Mutating a nanobody against a plasmid stabilization protein from Actinomycetes

Target (possibly one domain of the protein): MTYKVEIARRAAKVVTSLDKPVRRRVLAAIEALADDPRPPGCKKLAGADNAWRVRAAKDYRIVYEIHDQVLLVTVIDVGHRREIYR

Starting nanobody (numbered sequentially, like the target): QVQLQESGGGLVQPGGSLRLSCAASGRTISSFSMSWFRQAPGKEREFVAVALGKSRITFYADSVQGRFTVSRDDAKNTVYLQMNSLKPEDTAVYYCAISLTEFEYTNVDYWGQGTQVTVSS

A model of the two together, with the target as the first chain:
């Protein structure tokens, strides 16, 4: 079962600003969510109805929503782990 | 070598819709990033939308988010830009672009010739 993936405005700005090697790794991790939106190591974030998190590029986190009924993953934030958890 | 041919531009009233097409030849585009850029008179070419490679990842410039949709039809080797709720500020020459490196969209390898979109009453 394959999902479509959309990167929301805030996350897209961050992705575009990343150095190319980090950006490539982050985008590869985002693409993998299309095939498995709940991979090993994902976590559901407390305090949000539909927010999930995975690691990427060692120190980065991808925050996303899963919409199973329409087979859509929306990446809502990307950030360095120190910044994204603040 | 890749050749990109845009079509579907034209004159439309504010609030209207247009669908741009970009037919590619020379190579199958299914594994490459296809993007749309635009250039208004006197301005630099700016990013509009991208469909990244074989992946199902898309994203948009702030100014078009929610109004424009990029899609691809791999069987026709074609990428589309559906433009809804058009504004005079969307007036520009629209260019299709291809990047041959996985997940690349900031550096373009080949450009199309462009198609004019004019939004005015």
């Amino acid at each position: 079962m394959t999902y479509k993936v959309e990167i929301a405005r805030r996350a897209a700005k961050v992705v575009t600003s990343l150095d190319k090697p980090v950006r490539r790794r982050v985008l590869a991790a985002i693409e993998a969510l299309a095939d498995d939106p709940r991979p090993p190591g994902c976590k559901k974030l407390a305090g949000a109805d539909n927010a999930w998190r995975v690691r990427a590029a060692k120190d980065y986190r991808i925050v996303y929503e899963i919409h199973d009924q329409v087979l859509l993953v929306t990446v809502i934030d990307v950030g360095h782990r120190r910044e994204i958890y603040r | 070598q890749v050749q990109l041919q845009e079509s579907g531009g034209g004159l439309v009233q504010p609030g209207g819709s247009l669908r741009l097409s970009c037919a590619a030849s020379g190579r199958t585009i299914s594994s490459f990033s296809m993007s749309w850029f635009r250039q208004a008179p006197g301005k630099e070419r700016e990013f509009v939308a991208v469909a990244l490679g074989k992946s199902r990842i898309t994203f948009y410039a702030d100014s078009v988010q929610g109004r424009f949709t990029v899609s691809r039809d791999d069987a026709k080797n074609t990428v589309y830009l559906q433009m809804n709720s058009l504004k005079p500020e969307d007036t520009a020459v629209y260019y299709c672009a291809i990047s041959l490196t996985e997940f690349e969209y900031t550096n373009v390898d080949y450009w199309g010739q462009g198609t004019q979109v004019t939004v005015s009453s």

All structures and binding outcomes here are computer predictions, not measurements.

Round 1. The starting design, our first running best, receives S55→N in CDR2 and F103→A in CDR3. S55 rests against the target's E31, while F103 covers L27, A28 and E31 on the same target helix. Relative to the running best, the pair makes the predicted interaction weaker. N55 finds no steady partner, A103 only grazes L27, and the binder's D62 loses its salt bridge to the target's K13. Stripping a ring from a hydrophobic patch is a plausible cost, though either mutation could be responsible.

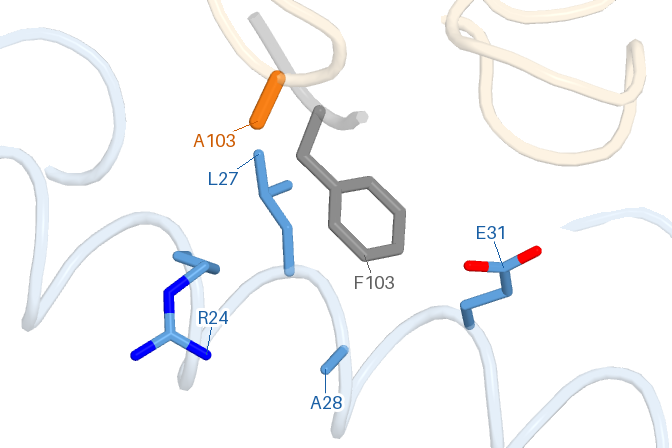
F103→A beside the target's R24, L27, A28 and E31, with the old side chain gray, the new one orange and target residues blue. Here and below, any dashes link polar atoms that lie close in one sampled model; the description keeps to bonds found in a majority of the models.

Round 2. I57→L alters a CDR2 residue nestled among the target's V5, I7, I30 and E31, where a strand meets a helix. Of the two designs, the better predicted binder is the running best. L57 keeps only V5, and the neighboring R56 loses its backbone hydrogen bond to that residue. Leucine is as large as isoleucine but branches farther from the backbone, so shape probably matters here as well as hydrophobicity.

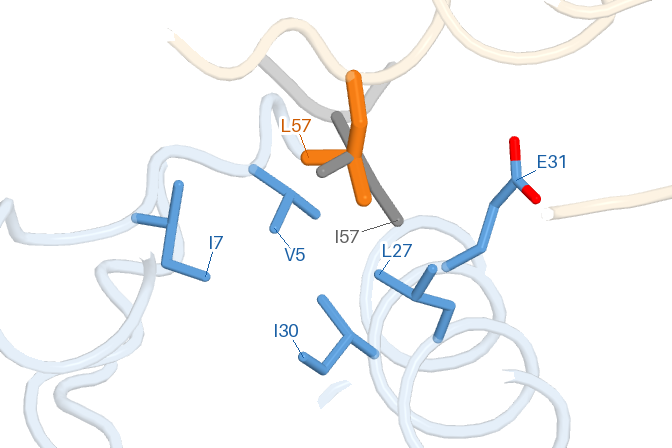
I57→L with the target's V5, I7, I30 and E31.

Round 3. E104→D shortens a CDR3 side chain that forms a salt bridge with the target's R23. Compared with the running best, it produces much looser predicted binding. The variant cannot be placed on the target with confidence. Since the charge is unchanged, one possibility is that aspartate lacks the reach this pose requires.

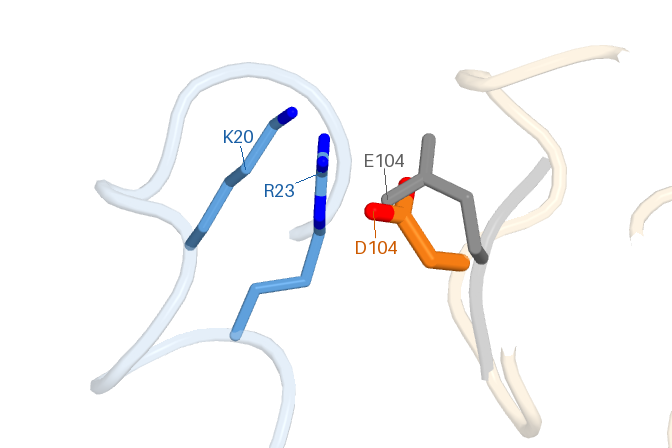
E104→D laid onto the earlier design's pose, with the target's K20 and R23.

Round 4. R56→M is paired with F103→W. R56 touches the target's T2 and A34, makes a salt bridge with D35 and hydrogen-bonds to V5 backbone to backbone; F103 lies over L27, A28 and E31. Together the mutations make the predicted interaction much weaker, leaving no reliable pose. Methionine cannot form a salt bridge and tryptophan may crowd the helix, but these effects cannot be separated.

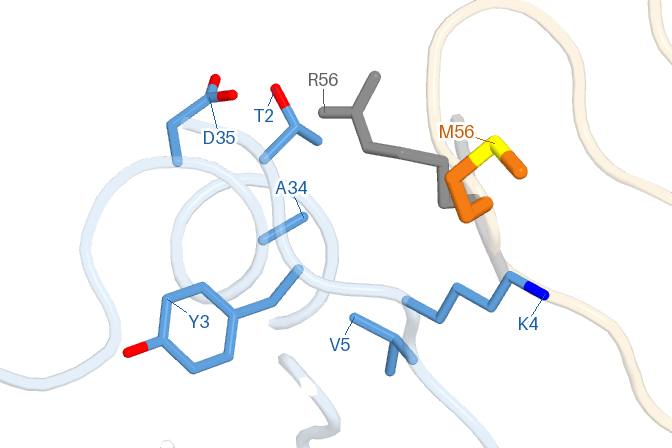
R56→M with the target's T2, V5, A34 and D35.

Round 5. I57→N comes with Y105→F. I57 sits among the target's V5, I7, I30 and E31, while Y105, in CDR3, leans on T16 and R23 and hydrogen-bonds to both the side chain and backbone of T16. The better predicted binder is the running best, by a wide margin. No dependable pose emerges. A polar amide in a hydrophobic site and the loss of tyrosine's hydroxyl are both reasonable suspects.

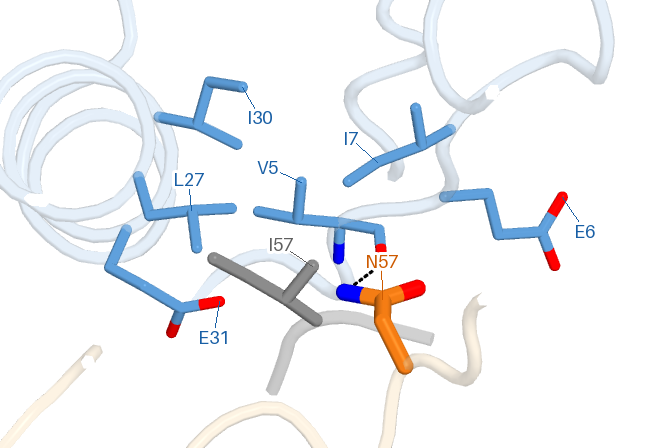
I57→N with the target's V5, I7, I30 and E31.

Round 6. K54→F replaces a CDR2 lysine that only brushes the target's E31. Set against the running best, it produces looser predicted binding. F54 makes the same marginal contact, and the binder's T106 loses a hydrogen bond to the target's R23. The ring apparently finds nothing to bury itself against, though the local contacts do not explain the distant loss.

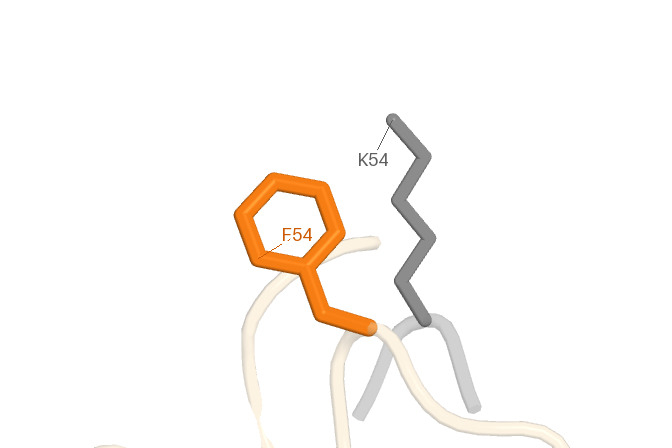
K54→F, with no target residue near enough to draw.

Round 7. T58→N changes a CDR2 residue whose backbone hydrogen-bonds to the backbone of the target's V5 and I7, as neighboring strands do in a sheet. The mutation makes the predicted interaction weaker. N58 hardly touches either partner, and the binder's F59 slips off the target's A12. Side chains influence backbone shape, and asparagine favors a strand less than threonine does, which may be why the pairing opens.

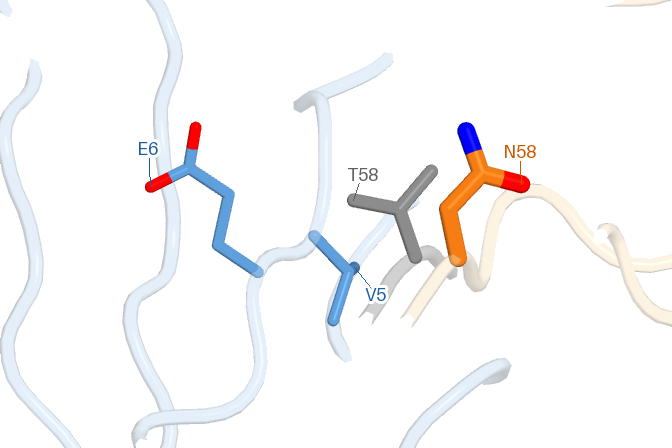
T58→N with the target's V5 and E6.

Round 8. T101→D alters a CDR3 residue with no steady contact to the target. Of the two designs, the better predicted binder is the variant, by a wide margin. D101 forms a salt bridge with the target's R24. That helix also carries K20 and R23, so an acid probably suits the positive surroundings, and it sacrifices no contact made by the threonine. T101→D is carried forward in the new running best.

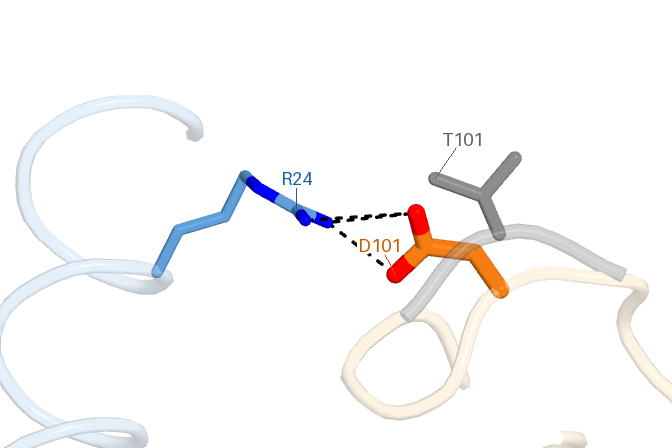
T101→D with the target's R24.

Round 9. R56→Y replaces an arginine that now forms salt bridges with the target's E31 and D35, lies against E31 and A34, and keeps its backbone bond to V5. Compared with the running best, it produces looser predicted binding. Y56 merely skims V5. The binder's S55 and I57 gain contact with E31 and V5 respectively, but this seems poor compensation for removing a positive charge from an acidic patch.

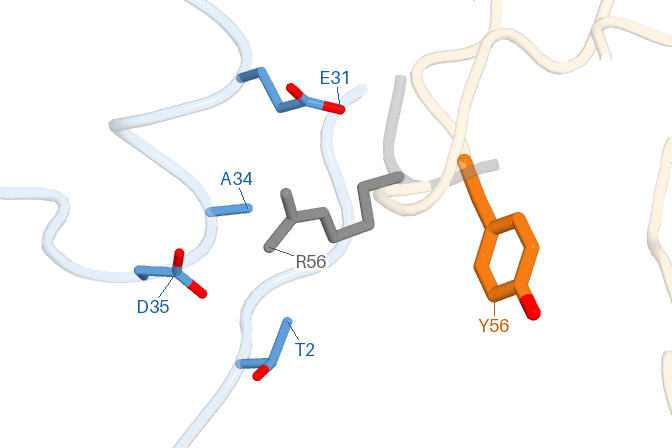
R56→Y with the target's T2, E31, A34 and D35.

Round 10. I57→V is combined with E102→R in CDR3. In the running best, I57 contacts the target's I7, I30 and E31, and E102 sits near the like charge of E31. The pair makes the predicted interaction much weaker. Yet V57 keeps those contacts and adds V5, R102 forms a salt bridge with E31, and the binder's S55 reaches E31 too. Meanwhile the binder's R56 loses its hold on E31. The arginines may compete for one acid, although the smaller valine could also contribute.

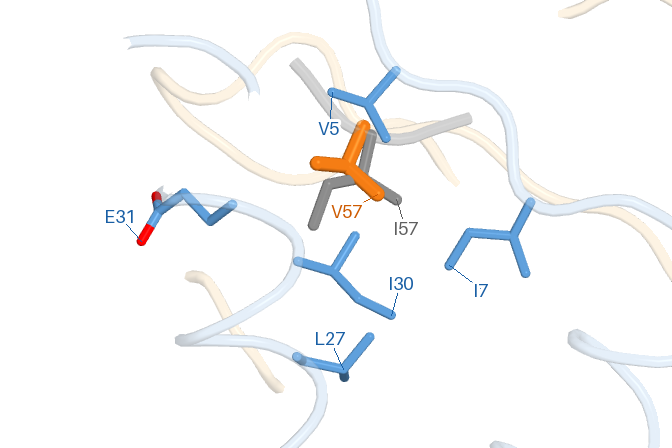
I57→V with the target's V5, I7, I30 and E31.

Round 11. K54→R keeps the positive charge at a position that scarcely meets the target's E31. The better predicted binder is the running best, by far. R54 is just as peripheral, while the binder's I57 and F103 gain contacts with the target's V5 and R24 respectively. These contacts do not explain so large a drop.

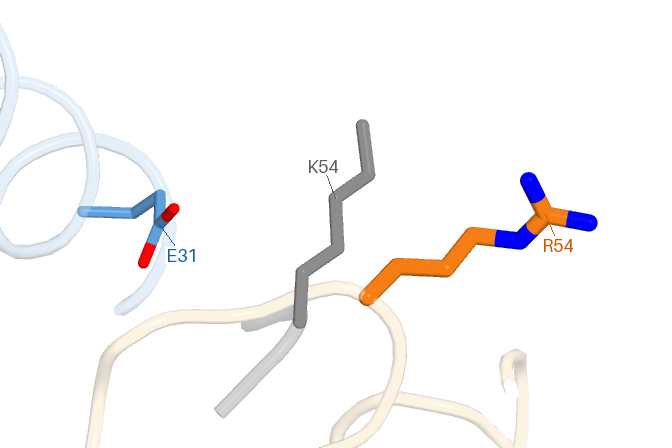
K54→R with the target's E31.

Round 12. K54→S accompanies F103→I. K54 only grazes the target's E31, whereas F103 spreads across L27, A28 and E31. Against the running best, the pair produces much looser predicted binding, with no trustworthy pose. Isoleucine may be a poor stand-in for a flat ring, but round 11 shows that position 54 can matter despite its scant contact, so the cause stays open.

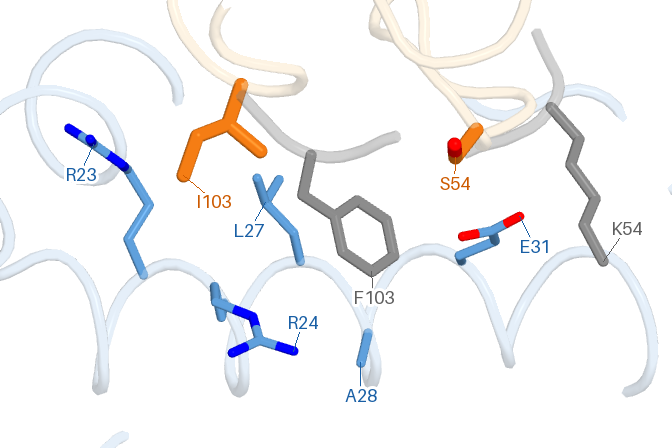
F103→I and K54→S with the target's R24, L27, A28 and E31.

Round 13. T58→S joins Y105→I. T58 pairs with the backbone of the target's V5 and I7; Y105 hydrogen-bonds to T16 and rests on T16 and R23. The mutations make the predicted interaction much weaker. S58 preserves the pairing, while I105 touches V15 and T16 without hydrogen bonding. Elsewhere contacts reshuffle: the binder's D101 gains a salt bridge to the target's K20, and F103 leaves A28. Losing tyrosine's polar anchor is a likely cost, though it is not isolated.

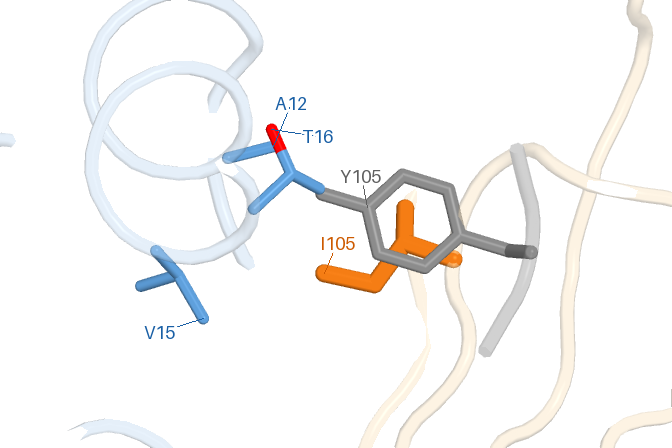
Y105→I with the target's A12, V15 and T16, the old binder laid onto the new pose.

Round 14. F59→W in CDR2 is tried with Y105→L. F59 lies against the target's I7 and A12, and Y105 holds T16 and R23. Of the two designs, the running best is much the better predicted binder. W59 keeps the same partners, but L105 has no steady contact, and the binder's F103 comes away from the target's A28 and E31. New hydrogen bonds from the binder's S55 and R56 to E31 do not appear to offset this. The pattern suggests a loosened CDR3, without clearing the tryptophan.

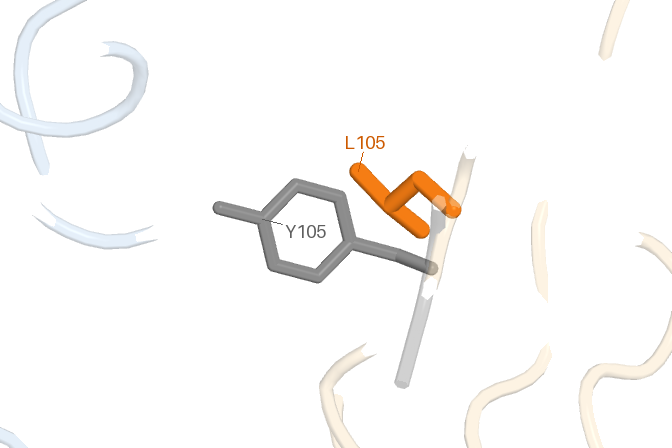
Y105→L, the old binder laid onto the new pose, with no target residue near enough to draw.

Round 15. I57→V is now paired with Y105→N. I57 contacts the target's I7, I30 and E31, while Y105 engages T16 and R23. Compared with the running best, they produce much looser predicted binding, and the pose is uncertain. Asparagine can hydrogen-bond but lacks tyrosine's reach and ring. Every Y105 replacement so far has come with a second mutation, so the case for tyrosine is consistent but indirect.

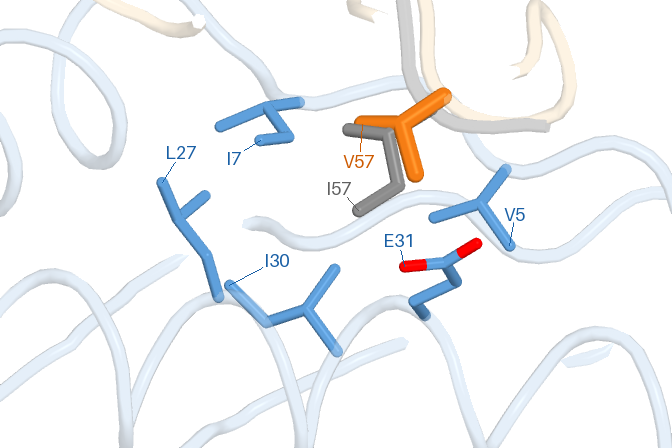
I57→V with the target's V5, I7, I30 and E31.

Round 16. T58→I revisits the residue paired with the backbone of the target's V5 and I7. The mutation makes the predicted interaction weaker. I58 maintains the pairing, but the binder's framework residue Q65 loses a hydrogen bond to the target's E6. Favoring a strand is apparently not enough: threonine's small, polar side chain may also suit the surroundings of E6.

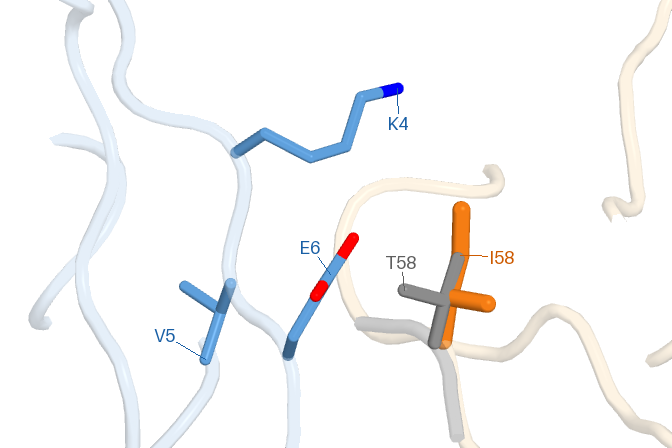
T58→I with the target's K4, V5 and E6.

Round 17. L52→F and K54→R both change CDR2. L52 rests on the target's L27, and K54 brushes E31. The better predicted binder of the two designs is the variant. The pose shifts, leaving F52 lightly touching the target's I7 and R54 near the like charge of R24. The binder's R56 trades its backbone bond with V5 for one with E31, T58 adds a hydrogen bond to V5's backbone, F59 moves from A12 to A8, and I57 leaves E31. Neither new side chain makes an obviously helpful contact, so the gain probably comes from the repositioning. K54→R alone fared badly in round 11, so adding L52→F makes the difference, though it is untested by itself. Both are carried forward in the new running best.

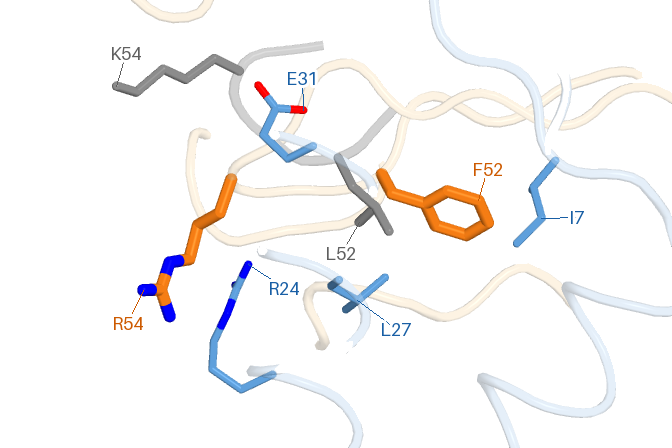
L52→F and K54→R with the target's I7, R24, L27 and E31.

Round 18. E102→K reverses the charge of a residue that, in the shifted pose, forms a salt bridge with the target's R23 and touches L27. Against the running best, it produces much looser predicted binding. No pose can be assigned with confidence. Lysine would probably be repelled by the target's basic patch, which also fits the poor showing of the E102→R pair in round 10.

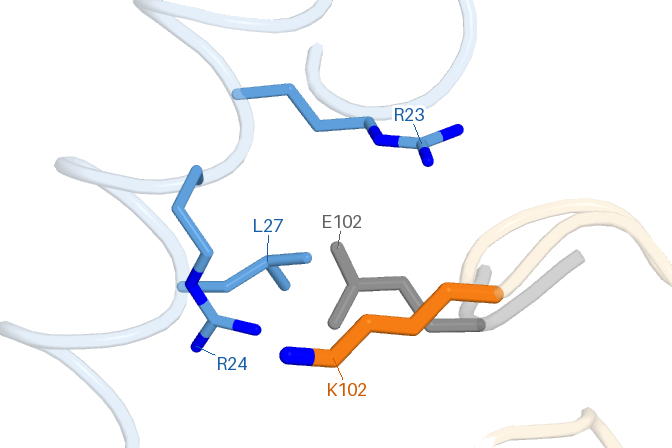
E102→K laid onto the earlier design's pose, with the target's R23, R24 and L27.

Round 19. S55→Q comes with T106→L in CDR3. S55 just skims the target's E31, and T106 now has no steady partner. The pair makes the predicted interaction weaker. Q55 settles against E31, L106 remains unengaged, and the binder's R56 loses contact with the target's A34. The longer glutamine may nudge R56 aside, but an effect of leucine on its own loop cannot be excluded.

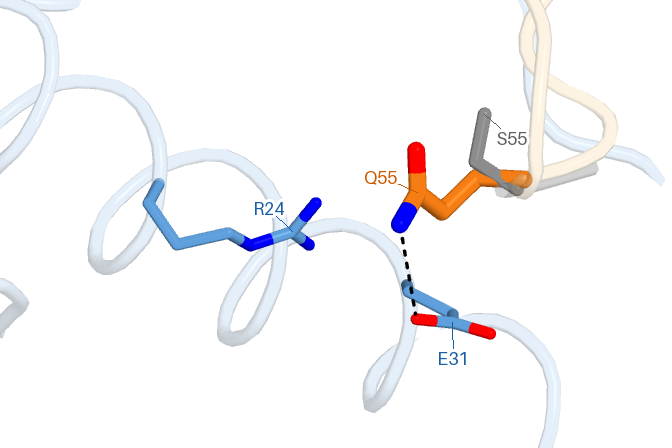
S55→Q with the target's R24 and E31.

The overall best is the round 17 design, carrying L52→F, K54→R and T101→D. It has a confidently modelled interface and is predicted to bind much better than the starting nanobody.

Its sequence: QVQLQESGGGLVQPGGSLRLSCAASGRTISSFSMSWFRQAPGKEREFVAVAFGRSRITFYADSVQGRFTVSRDDAKNTVYLQMNSLKPEDTAVYYCAISLDEFEYTNVDYWGQGTQVTVSS

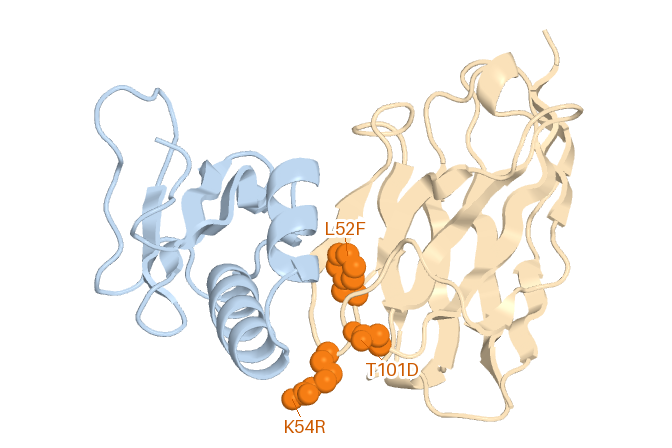
The whole final complex, with the target pale blue, the binder pale orange and the side chains that differ from the start as orange spheres.

Against this target, the predictions favor a CDR2 that pairs with the strand running from K4 to I7. The binder's T58 supplies the backbone hydrogen bonds, and threonine does better there than asparagine or isoleucine. Beside it, I57 fits among the target's V5, I7 and I30, where even leucine is a setback, and the F59 ring lies on I7, A8 and R9. The binder's framework adds Y60 and Q65 against the target's E6.

They also favor matching the target's charged patches. Its acidic E31 and D35 call for a long, positive side chain, supplied by the binder's R56. Its basic K20, R23 and R24 call for acids in CDR3: in the final pose, D101 pairs with K20 and R23, and E102 with R23. Between the patches, the binder's F103 ends up against the target's I7, A12, V15, T16, R23 and L27, with Y105 on A12. Keeping both rings looks prudent, although each was replaced only alongside another mutation and in the earlier pose.

The predictions argue against a positive charge at binder position 102, removing the charge at 56, or shortening E104, though that last result predates the shift in pose. They also caution against treating lightly contacting positions as free to change: R54 is favored only in the company of F52.